# Fitting an antibody Fv to a receptor serine/threonine kinase

This site asks one binder to satisfy two kinds of chemistry. Its strands carry aromatic and aliphatic side chains that can be shielded from water, while the adjoining loops mix greasy groups with charges and amides that need partners if they are buried.

The target is a bilaterian receptor protein serine/threonine kinase, possibly just one domain of it. All structures and effects on binding here come from computation, and none has been measured.

Target sequence: MYWLCRRYRYTSLVSIQTSEPSLLTTPLTPTANDFQPLQLIEIKARGRFGAVWKAQWRNQCVACKVFPLQDRQSWISEHEIYNLPNMQHENVLQFLGTEKRGEGLDTTFWLITEFHQRGSLYDYLKANLVSWNSLCLIAESMVRGLAFLHEPSGSKPPIAHRDFKSKNVLLMNDTTACIADFGLAIKFDPGKKLCENHGQVS

Starting Fv: VH: QVQLVQSGAEVKKPGASVKVSCKASGYDFTDYSMVWVRQAPGQGLEWMGDLIIQSSKPFYSENFKGRVTMTRDTSTSTVYMELSSLRSEDTAVYYCARAPFLSMLLKHWGQGTLVTVSS VL: DIQMTQSPSSLSASVGDRVTITCQASQDITKKLSWYQQKPGKAPKLLIYYADKLADGVPSRFSGSGSGQDYTLTISSLQPEDFATYYCLQYYDIQVTFGQGTKLEIK

Predicted starting complex, target first:
Amino acid sequence: MYWLCRRYRYTSLVSIQTSEPSLLTTPLTPTANDFQPLQLIEIKARGRFGAVWKAQWRNQCVACKVFPLQDRQSWISEHEIYNLPNMQHENVLQFLGTEKRGEGLDTTFWLITEFHQRGSLYDYLKANLVSWNSLCLIAESMVRGLAFLHEPSGSKPPIAHRDFKSKNVLLMNDTTACIADFGLAIKFDPGKKLCENHGQVS
Amino acid sequence: QVQLVQSGAEVKKPGASVKVSCKASGYDFTDYSMVWVRQAPGQGLEWMGDLIIQSSKPFYSENFKGRVTMTRDTSTSTVYMELSSLRSEDTAVYYCARAPFLSMLLKHWGQGTLVTVSS
Amino acid sequence: DIQMTQSPSSLSASVGDRVTITCQASQDITKKLSWYQQKPGKAPKLLIYYADKLADGVPSRFSGSGSGQDYTLTISSLQPEDFATYYCLQYYDIQVTFGQGTKLEIK
């Protein structure tokens, strides 16, 4: 934690000594002024870098991945991939936006996407029977998503997911899936194509 | 210091399209949504849709079903609203307004763009 | 779509009066309601959000209340600059809707 705080040093620990009582004792409720535009309902997954919540927004379900301050870099990395141009594809999780909430050491970083009730392919296959035909169609949809990530499209660079597995694939319906979790993903600049293009399949 | 500057007034014929621009300045353009609201002469306010700038995800009013498209250009900090198949009842002042991504808090508004549809 | 019905449609009042304007939603909107003021030829101005939160820079004579389907905007002591049209907006749903407006006129 303290090592990660040094990466963010001008936000948290360097100023605590001069304003520590006000930062640590400041009531979150009045100053945070929680307007509850997004209602966190329940945790759906806990990962190495944060929790994924089911949430309600504008009478629709969304997924909210909440990163603590120590995992800000993971949030930045995933956010940068979603913000690449032309990232929309039916087999890639639909990104909505990001938000920073709280102050000081209580700061959290939110990444908000569409929500899929069926959850990850891994968890779904553990709990449900899936016909061979459905499984083949799901696999085809996963490959279409992966091919889209790897292929340049306009100003979208090729992207290597680097963590492609059934836990990072969300089931959209009986026959289609979308790729999620870009925390380890790498974009390819045109000048680096020779070094990394041929080995990136997870 | 937040400013939303809209393109100028337009006169269009029925069946044409109009594309209104809204140029943002004084804030981090990608941290917000842009909302479009119109007002016909002597009438109330009507929500047309909103666009999440980060993701380019739009939400459109059912009243404009297939006639409205909202886009943005992050390099110029500009949002566009295009309304097609214009009718005389589309004569209105069109506003852009900035909202936080998760909340419909329309604190900052453009100056409005009058679009007149007449034969 | 969620219908937002304002009452009254118009109102005449004098400087110093206490004024109330109501907005009824066709279903529970869980306080996801804001109030706007608009003067002729101008863009609307946000007054109240989340039913009862005062926006920055708005005079304390403005207040909001309500829950569920029924919401109220109150001006405790009317000033000359308060003569305008007032709109509620629900943002509970994907389909966002304004009320039809309430015109507040000088008597």

Binder residues are marked HC (heavy chain) or LC (light chain), and unmarked residues belong to the target. Numbering runs sequentially along each chain. Each step edits the incumbent, the best design so far, and is compared with it.

## Step 1: HC p.Phe101Val

HC p.Phe101Val is expected to reduce affinity sharply. In the starting design, this CDR-H3 ring lies across the strand residues Leu96, Gly97, Thr98 and Ile112. With valine, the model cannot place the Fv reliably. Glycine leaves room for a flat ring to approach the strand, and a short, branched side chain probably cannot cover that surface.

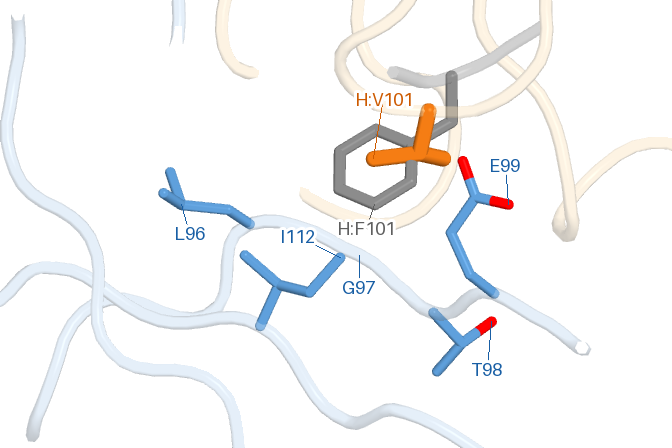
HC p.Phe101Val beside Leu96, Gly97, Thr98 and Ile112, with the old side chain gray, the new one orange and target residues blue. Each close-up shows one of several predicted models, with close polar atoms joined by dashes; only those that persist from model to model count as bonds in the text.

## Step 2: HC p.Thr30Ile and p.Leu105Ile

With HC p.Thr30Ile in CDR-H1 and p.Leu105Ile in CDR-H3, the Fv is much less likely to bind, by the model. Neither original residue touches the target consistently, and the variant has no dependable binding mode. The contacts do not explain this, though an effect on loop shape is possible.

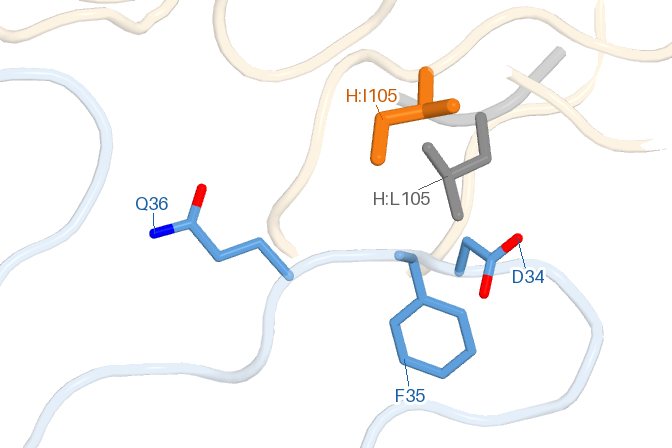
HC p.Leu105Ile with the target's Asp34, Phe35 and Gln36.

## Step 3: HC p.Ser55Asn and p.Ser103Ala

Predicted affinity decreases steeply with HC p.Ser55Asn and p.Ser103Ala. HC Ser55, in CDR-H2, nestles against Phe95 and Leu96, hydrogen-bonding to the Leu96 backbone and, through its own backbone, to Gln88. HC Ser103, in CDR-H3, only grazes Pro37. The variant's placement is uncertain. I suspect the larger asparagine disturbs the snug CDR-H2 fit, but the two edits are not separated.

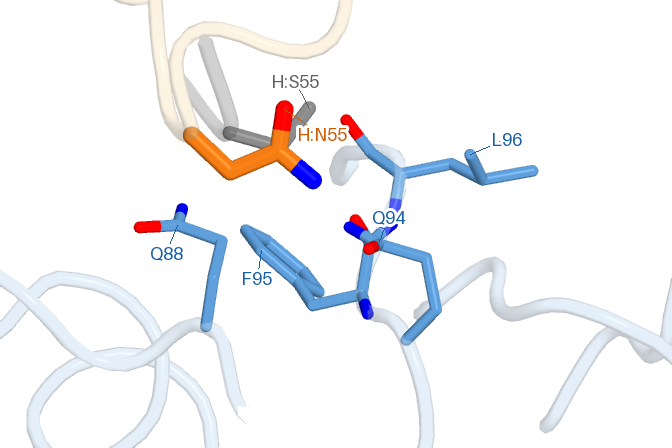
HC p.Ser55Asn, laid onto the incumbent's pose, near Gln88, Phe95 and Leu96.

## Step 4: HC p.Gln54Ser

HC p.Gln54Ser alone brings a large decrease in predicted affinity. This CDR-H2 glutamine rests on Phe95 and Gly97 and hydrogen-bonds to the helix residue His79 and to both the side chain and backbone of Thr98. No convincing complex emerges with serine, which is polar but presumably too short to span these partners.

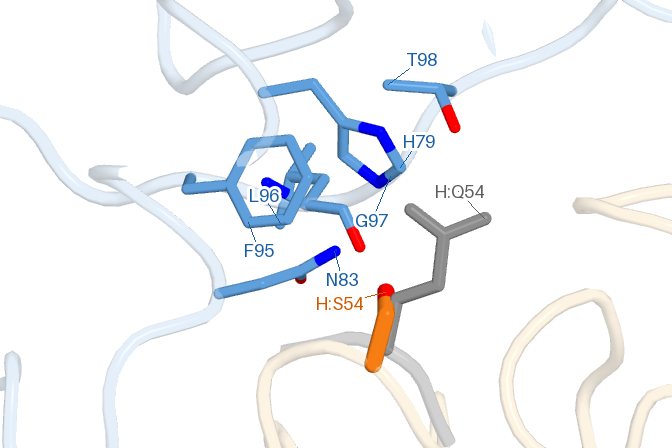
HC p.Gln54Ser, laid onto the incumbent's pose, near His79, Phe95, Gly97 and Thr98.

## Step 5: HC p.Gln54Tyr

HC p.Gln54Tyr is expected to reduce affinity greatly, and it leaves the docking unresolved. Tyrosine has length, but its rigid ring and single hydroxyl are unlikely to reproduce the amide's bonds to His79 and Thr98. Taken with serine, this suggests that the position needs both reach and the right hydrogen-bonding geometry.

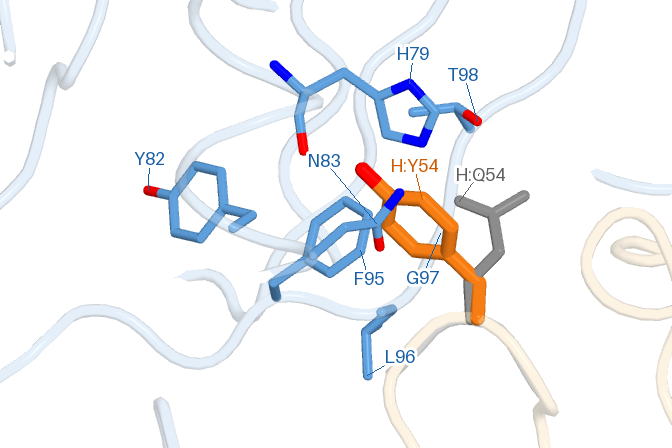
HC p.Gln54Tyr, laid onto the incumbent's pose, near His79, Tyr82, Asn83 and Thr98.

## Step 6: HC p.Gln54Ser and p.Phe101Trp

Combining HC p.Gln54Ser with p.Phe101Trp makes binding far less likely, by the model. Both original residues meet the strand around Gly97 and Thr98, and without them no reliable pose is found. Since the serine edit does this alone, we learn only that tryptophan fails to rescue it.

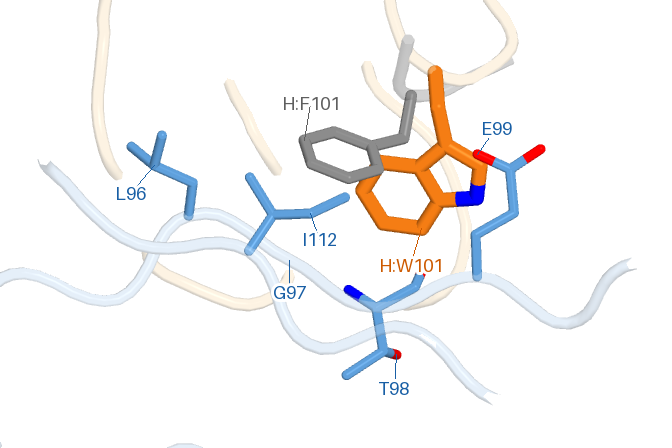
HC p.Phe101Trp, laid onto the incumbent's pose, near Leu96, Gly97, Thr98 and Ile112.

## Step 7: HC p.Ser56Glu and p.Leu102Thr

Predicted affinity decreases substantially with HC p.Ser56Glu and p.Leu102Thr. HC 56, in CDR-H2, just brushes Gln88 either way. HC Leu102, in CDR-H3, fits among Pro37, Leu38, Trp57, Glu99 and Ile112. Threonine keeps the backbone bond to Trp57 and adds hydrogen bonds to Gln36 and Glu99, but gives up packing on Pro37, Trp57 and Ile112. HC Ser55 also loses its bond to Gln88.

The new polar bonds probably cannot repay the lost hydrophobic burial, although the glutamate may share the blame. The starting design remains the incumbent.

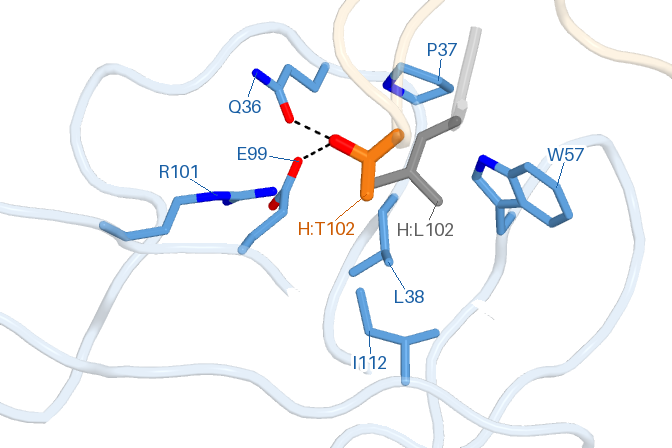
HC p.Leu102Thr among Gln36, Pro37, Leu38, Trp57, Glu99 and Ile112.

## Step 8: HC p.Ser103His and LC p.Val96Thr

HC p.Ser103His with LC p.Val96Thr is expected to enhance affinity. Where serine hardly reached Pro37, histidine packs against it and hydrogen-bonds to the Phe35 backbone. In CDR-L3, threonine turns valine's marginal contact with Arg58 into a hydrogen bond, supplying a hydroxyl with little change in size. The LC Tyr91 backbone also engages Arg58, while LC Ile94 loses its backbone-to-backbone bond there.

Either edit could account for the gain, and both enter the new incumbent.

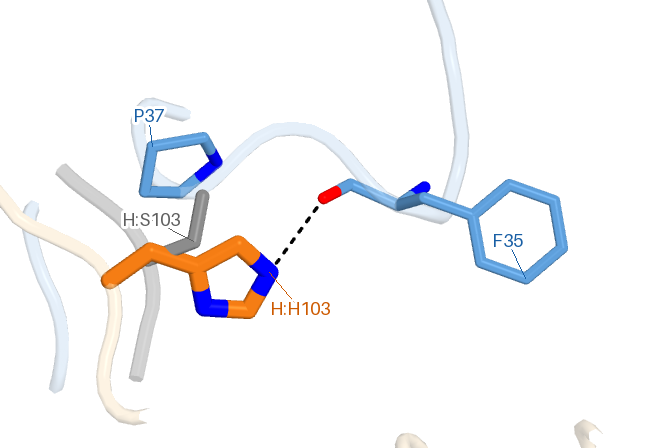
HC p.Ser103His beside Phe35 and Pro37.

## Step 9: HC p.His103Glu and LC p.Tyr49Asp

Predicted affinity increases with HC p.His103Glu and LC p.Tyr49Asp. Glutamate trades histidine's contacts for packing on Gln36 and sits near the like charge of Asp34. At framework position LC 49, aspartate keeps tyrosine's contact with Phe35 and adds packing and a hydrogen bond to Gln36. HC Met104 and LC Tyr91 also pick up Gln36.

Closer engagement of this glutamine may outweigh the charge repulsion, though neither edit can be credited alone. Both are carried forward.

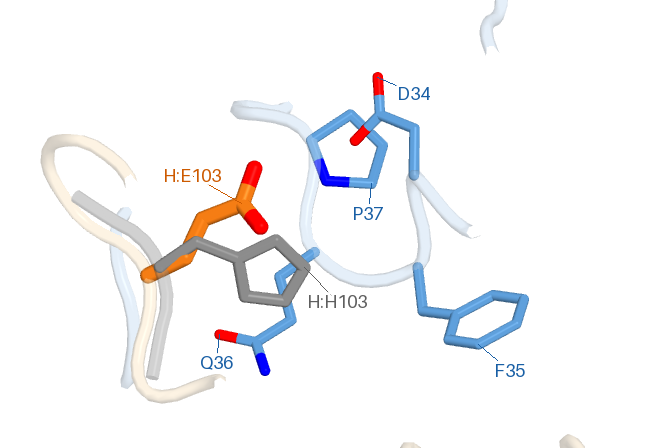
HC p.His103Glu beside Asp34, Phe35, Gln36 and Pro37.

## Step 10: LC p.Lys32Gln

With LC p.Lys32Gln, the Fv is more likely to bind, by the model. The CDR-L1 lysine lay against Arg58, whereas glutamine only skims Arg58 and Phe35. Removing a positive charge beside the arginine plausibly helps.

Nearby contacts rearrange: LC Lys53 forms a salt bridge with Asp34, LC Tyr50 meets Phe35, and HC Glu103 moves from Gln36 to Pro37. LC Asp49 leaves Phe35, and HC Met104 releases Gln36. This variant becomes the incumbent.

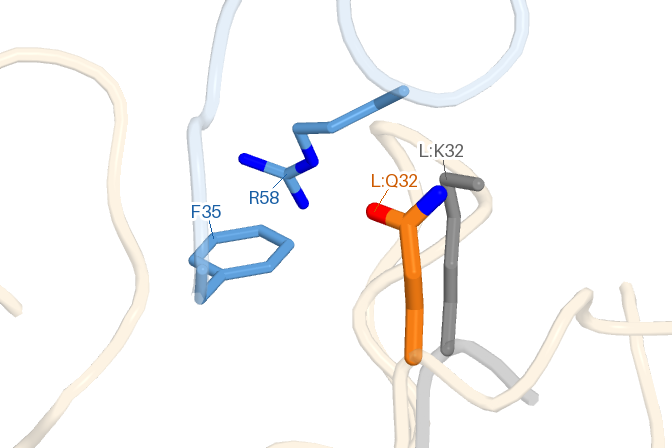
LC p.Lys32Gln near Phe35 and Arg58.

## Step 11: HC p.Ile52Met and LC p.Thr96Arg

HC p.Ile52Met with LC p.Thr96Arg is expected to reduce affinity markedly. Methionine retains isoleucine's CDR-H2 contact with Leu96 and adds Trp57. The arginine forfeits threonine's hydrogen bond to Arg58 and scarcely touches Trp57, while LC Asp93 and LC Ile94 lose contacts with Arg58 and Asn59. A bulky cation beside Arg58 is the likelier culprit, but the pairing leaves that unproven.

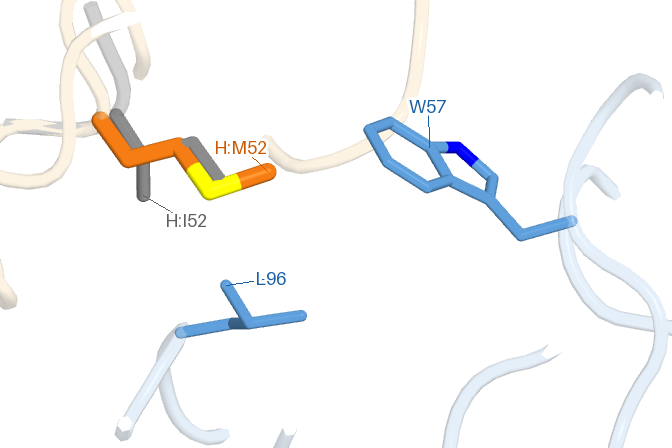
HC p.Ile52Met beside Trp57 and Leu96.

## Step 12: HC p.Ser55Tyr

HC p.Ser55Tyr causes a large decrease in predicted affinity. Serine's close fit against Gln88, Phe95 and Leu96 gives way to a complex the model cannot settle. This single edit, consistent with the earlier asparagine variant, suggests there is room only for a small side chain that can reach the strand's backbone.

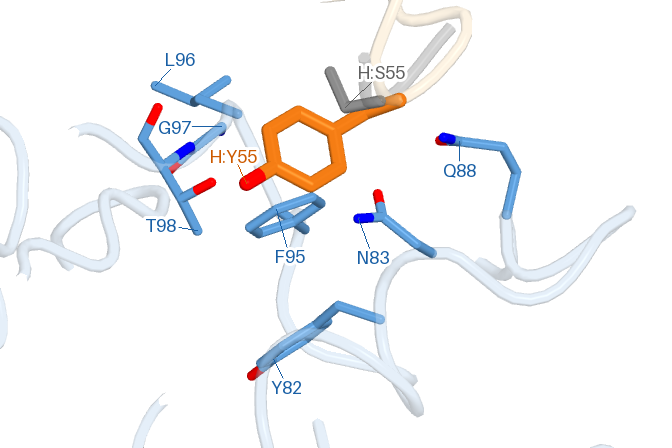
HC p.Ser55Tyr, laid onto the incumbent's pose, near Tyr82, Gln88, Phe95 and Leu96.

## Step 13: LC p.Tyr92Asn and p.Asp93His

The CDR-L3 pair LC p.Tyr92Asn and p.Asp93His is less likely to bind, by the model. Asparagine preserves the backbone bond to Asn59 but loses tyrosine's packing on Arg58 and Asn59. Histidine still touches Asn59, without aspartate's hydrogen bonds to either residue.

HC Asp50 gains a salt bridge to Arg58, while the LC Lys53–Asp34 bridge and HC Gln54–His79 bond disappear. A looser hold on the Arg58–Asn59 turn is a reasonable explanation.

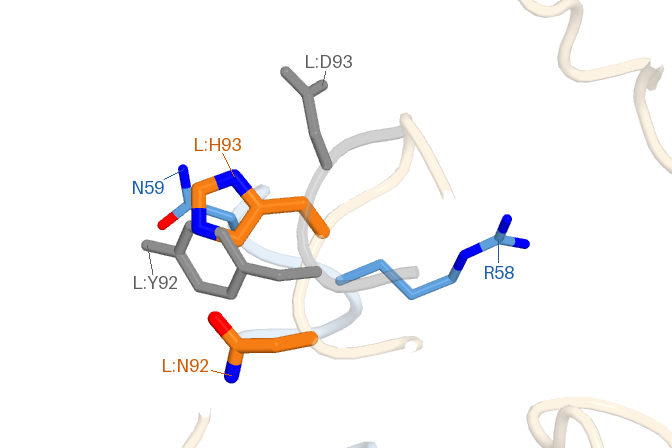
LC p.Tyr92Asn and p.Asp93His beside Arg58 and Asn59.

## Step 14: HC p.Phe101Ile and LC p.Tyr50Leu

Predicted affinity decreases heavily with HC p.Phe101Ile and LC p.Tyr50Leu. The phenylalanine covered Leu96, Gly97, Glu99 and Ile112, but isoleucine makes only glancing contact with Thr98 and Glu99. In CDR-L2, leucine loses tyrosine's contact with Phe35, and the whole pose shifts. Both ring removals may matter, and the result agrees with the valine edit in suggesting that hydrophobicity alone is insufficient at HC 101.

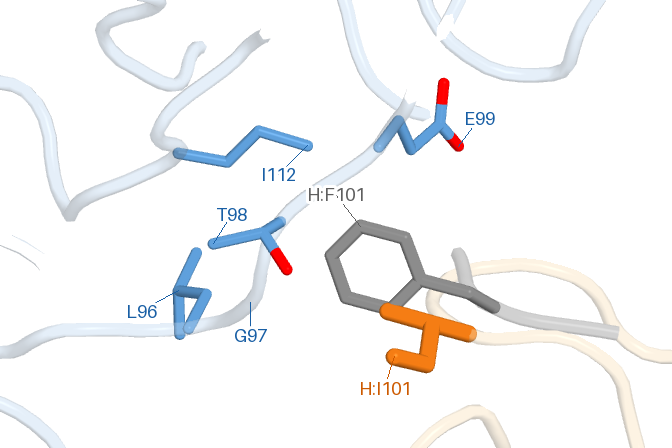
HC p.Phe101Ile beside Leu96, Gly97, Thr98, Glu99 and Ile112.

## Step 15: LC p.Tyr92Lys and p.Ile94Leu

LC p.Tyr92Lys with p.Ile94Leu is expected to reduce affinity. Lysine keeps the backbone bond to Asn59 but loses the ring's packing and brings positive charge near Arg58. Leucine retains Arg58 and Gln60, drops Trp57, and switches its backbone bonding from Asn59 to Arg58. The HC Asp50–Arg58 salt bridge appears again, apparently without compensating. Both variants lacking LC Tyr92 fare worse, hinting that its ring matters, though neither isolates it.

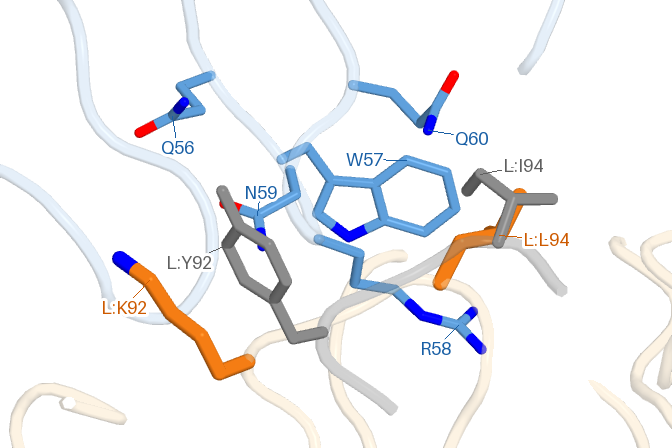
LC p.Tyr92Lys and p.Ile94Leu beside Trp57, Arg58, Asn59 and Gln60.

## Step 16: HC p.Glu103Asp and LC p.Tyr50His

HC p.Glu103Asp with LC p.Tyr50His leaves predicted affinity essentially unchanged. The shorter acid keeps Pro37 but loses Phe35, while histidine takes over tyrosine's contact with Phe35. HC Leu102 gains Ile112, and the LC Lys53–Asp34 bridge and LC Tyr91–Phe35 contact are lost. Those two contacts therefore seem dispensable here, or their loss is offset. The incumbent stays.

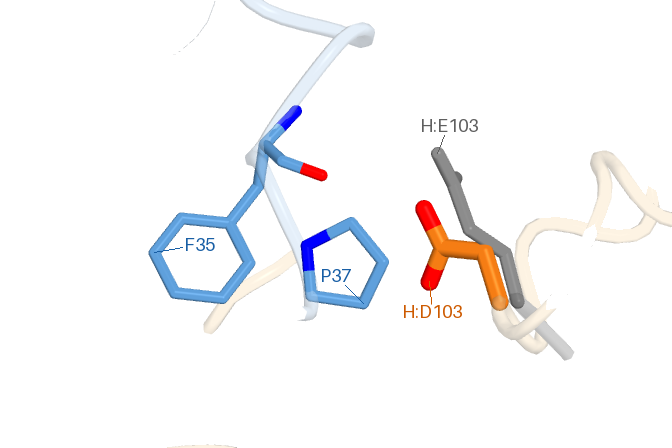
HC p.Glu103Asp beside Phe35 and Pro37.

## The resulting design

The best design overall comes from step 10 and carries HC p.Ser103Glu with LC p.Lys32Gln, p.Tyr49Asp and p.Val96Thr. Its interface is modelled confidently, and its predicted affinity is far above that of the starting Fv.

Final Fv: VH: QVQLVQSGAEVKKPGASVKVSCKASGYDFTDYSMVWVRQAPGQGLEWMGDLIIQSSKPFYSENFKGRVTMTRDTSTSTVYMELSSLRSEDTAVYYCARAPFLEMLLKHWGQGTLVTVSS VL: DIQMTQSPSSLSASVGDRVTITCQASQDITKQLSWYQQKPGKAPKLLIDYADKLADGVPSRFSGSGSGQDYTLTISSLQPEDFATYYCLQYYDIQTTFGQGTKLEIK

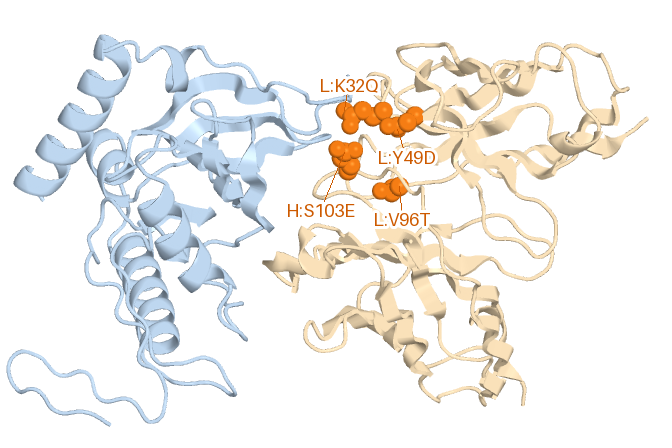
The whole final complex, with the target pale blue, the binder pale orange and side chains that differ from the start as orange spheres.

## What this target wants from a binder

Along the Phe95–Glu99 stretch, the predictions favor keeping the heavy-chain core: a flat phenylalanine at HC 101, a long amide at HC 54 to link His79 and Thr98, and a small hydroxyl at HC 55. They also favor leucine at HC 102 against Leu38 and Trp57, though that evidence comes from a paired edit.

Around Arg58 and Asn59, they favor neutral polar side chains at LC 32 and LC 96, with LC Tyr92, Asp93 and Ile94 supplying packing and hydrogen bonds. The Asp34–Pro37 loop appears more tolerant, accepting histidine or an acid at HC 103, aspartate at LC 49, and tyrosine or histidine at LC 50 in the combinations tried.

The predictions argue against positive charge beside Arg58, bulk at HC 55, branched aliphatic side chains at HC 101, and trading hydrophobic packing for extra hydrogen bonds at HC 102.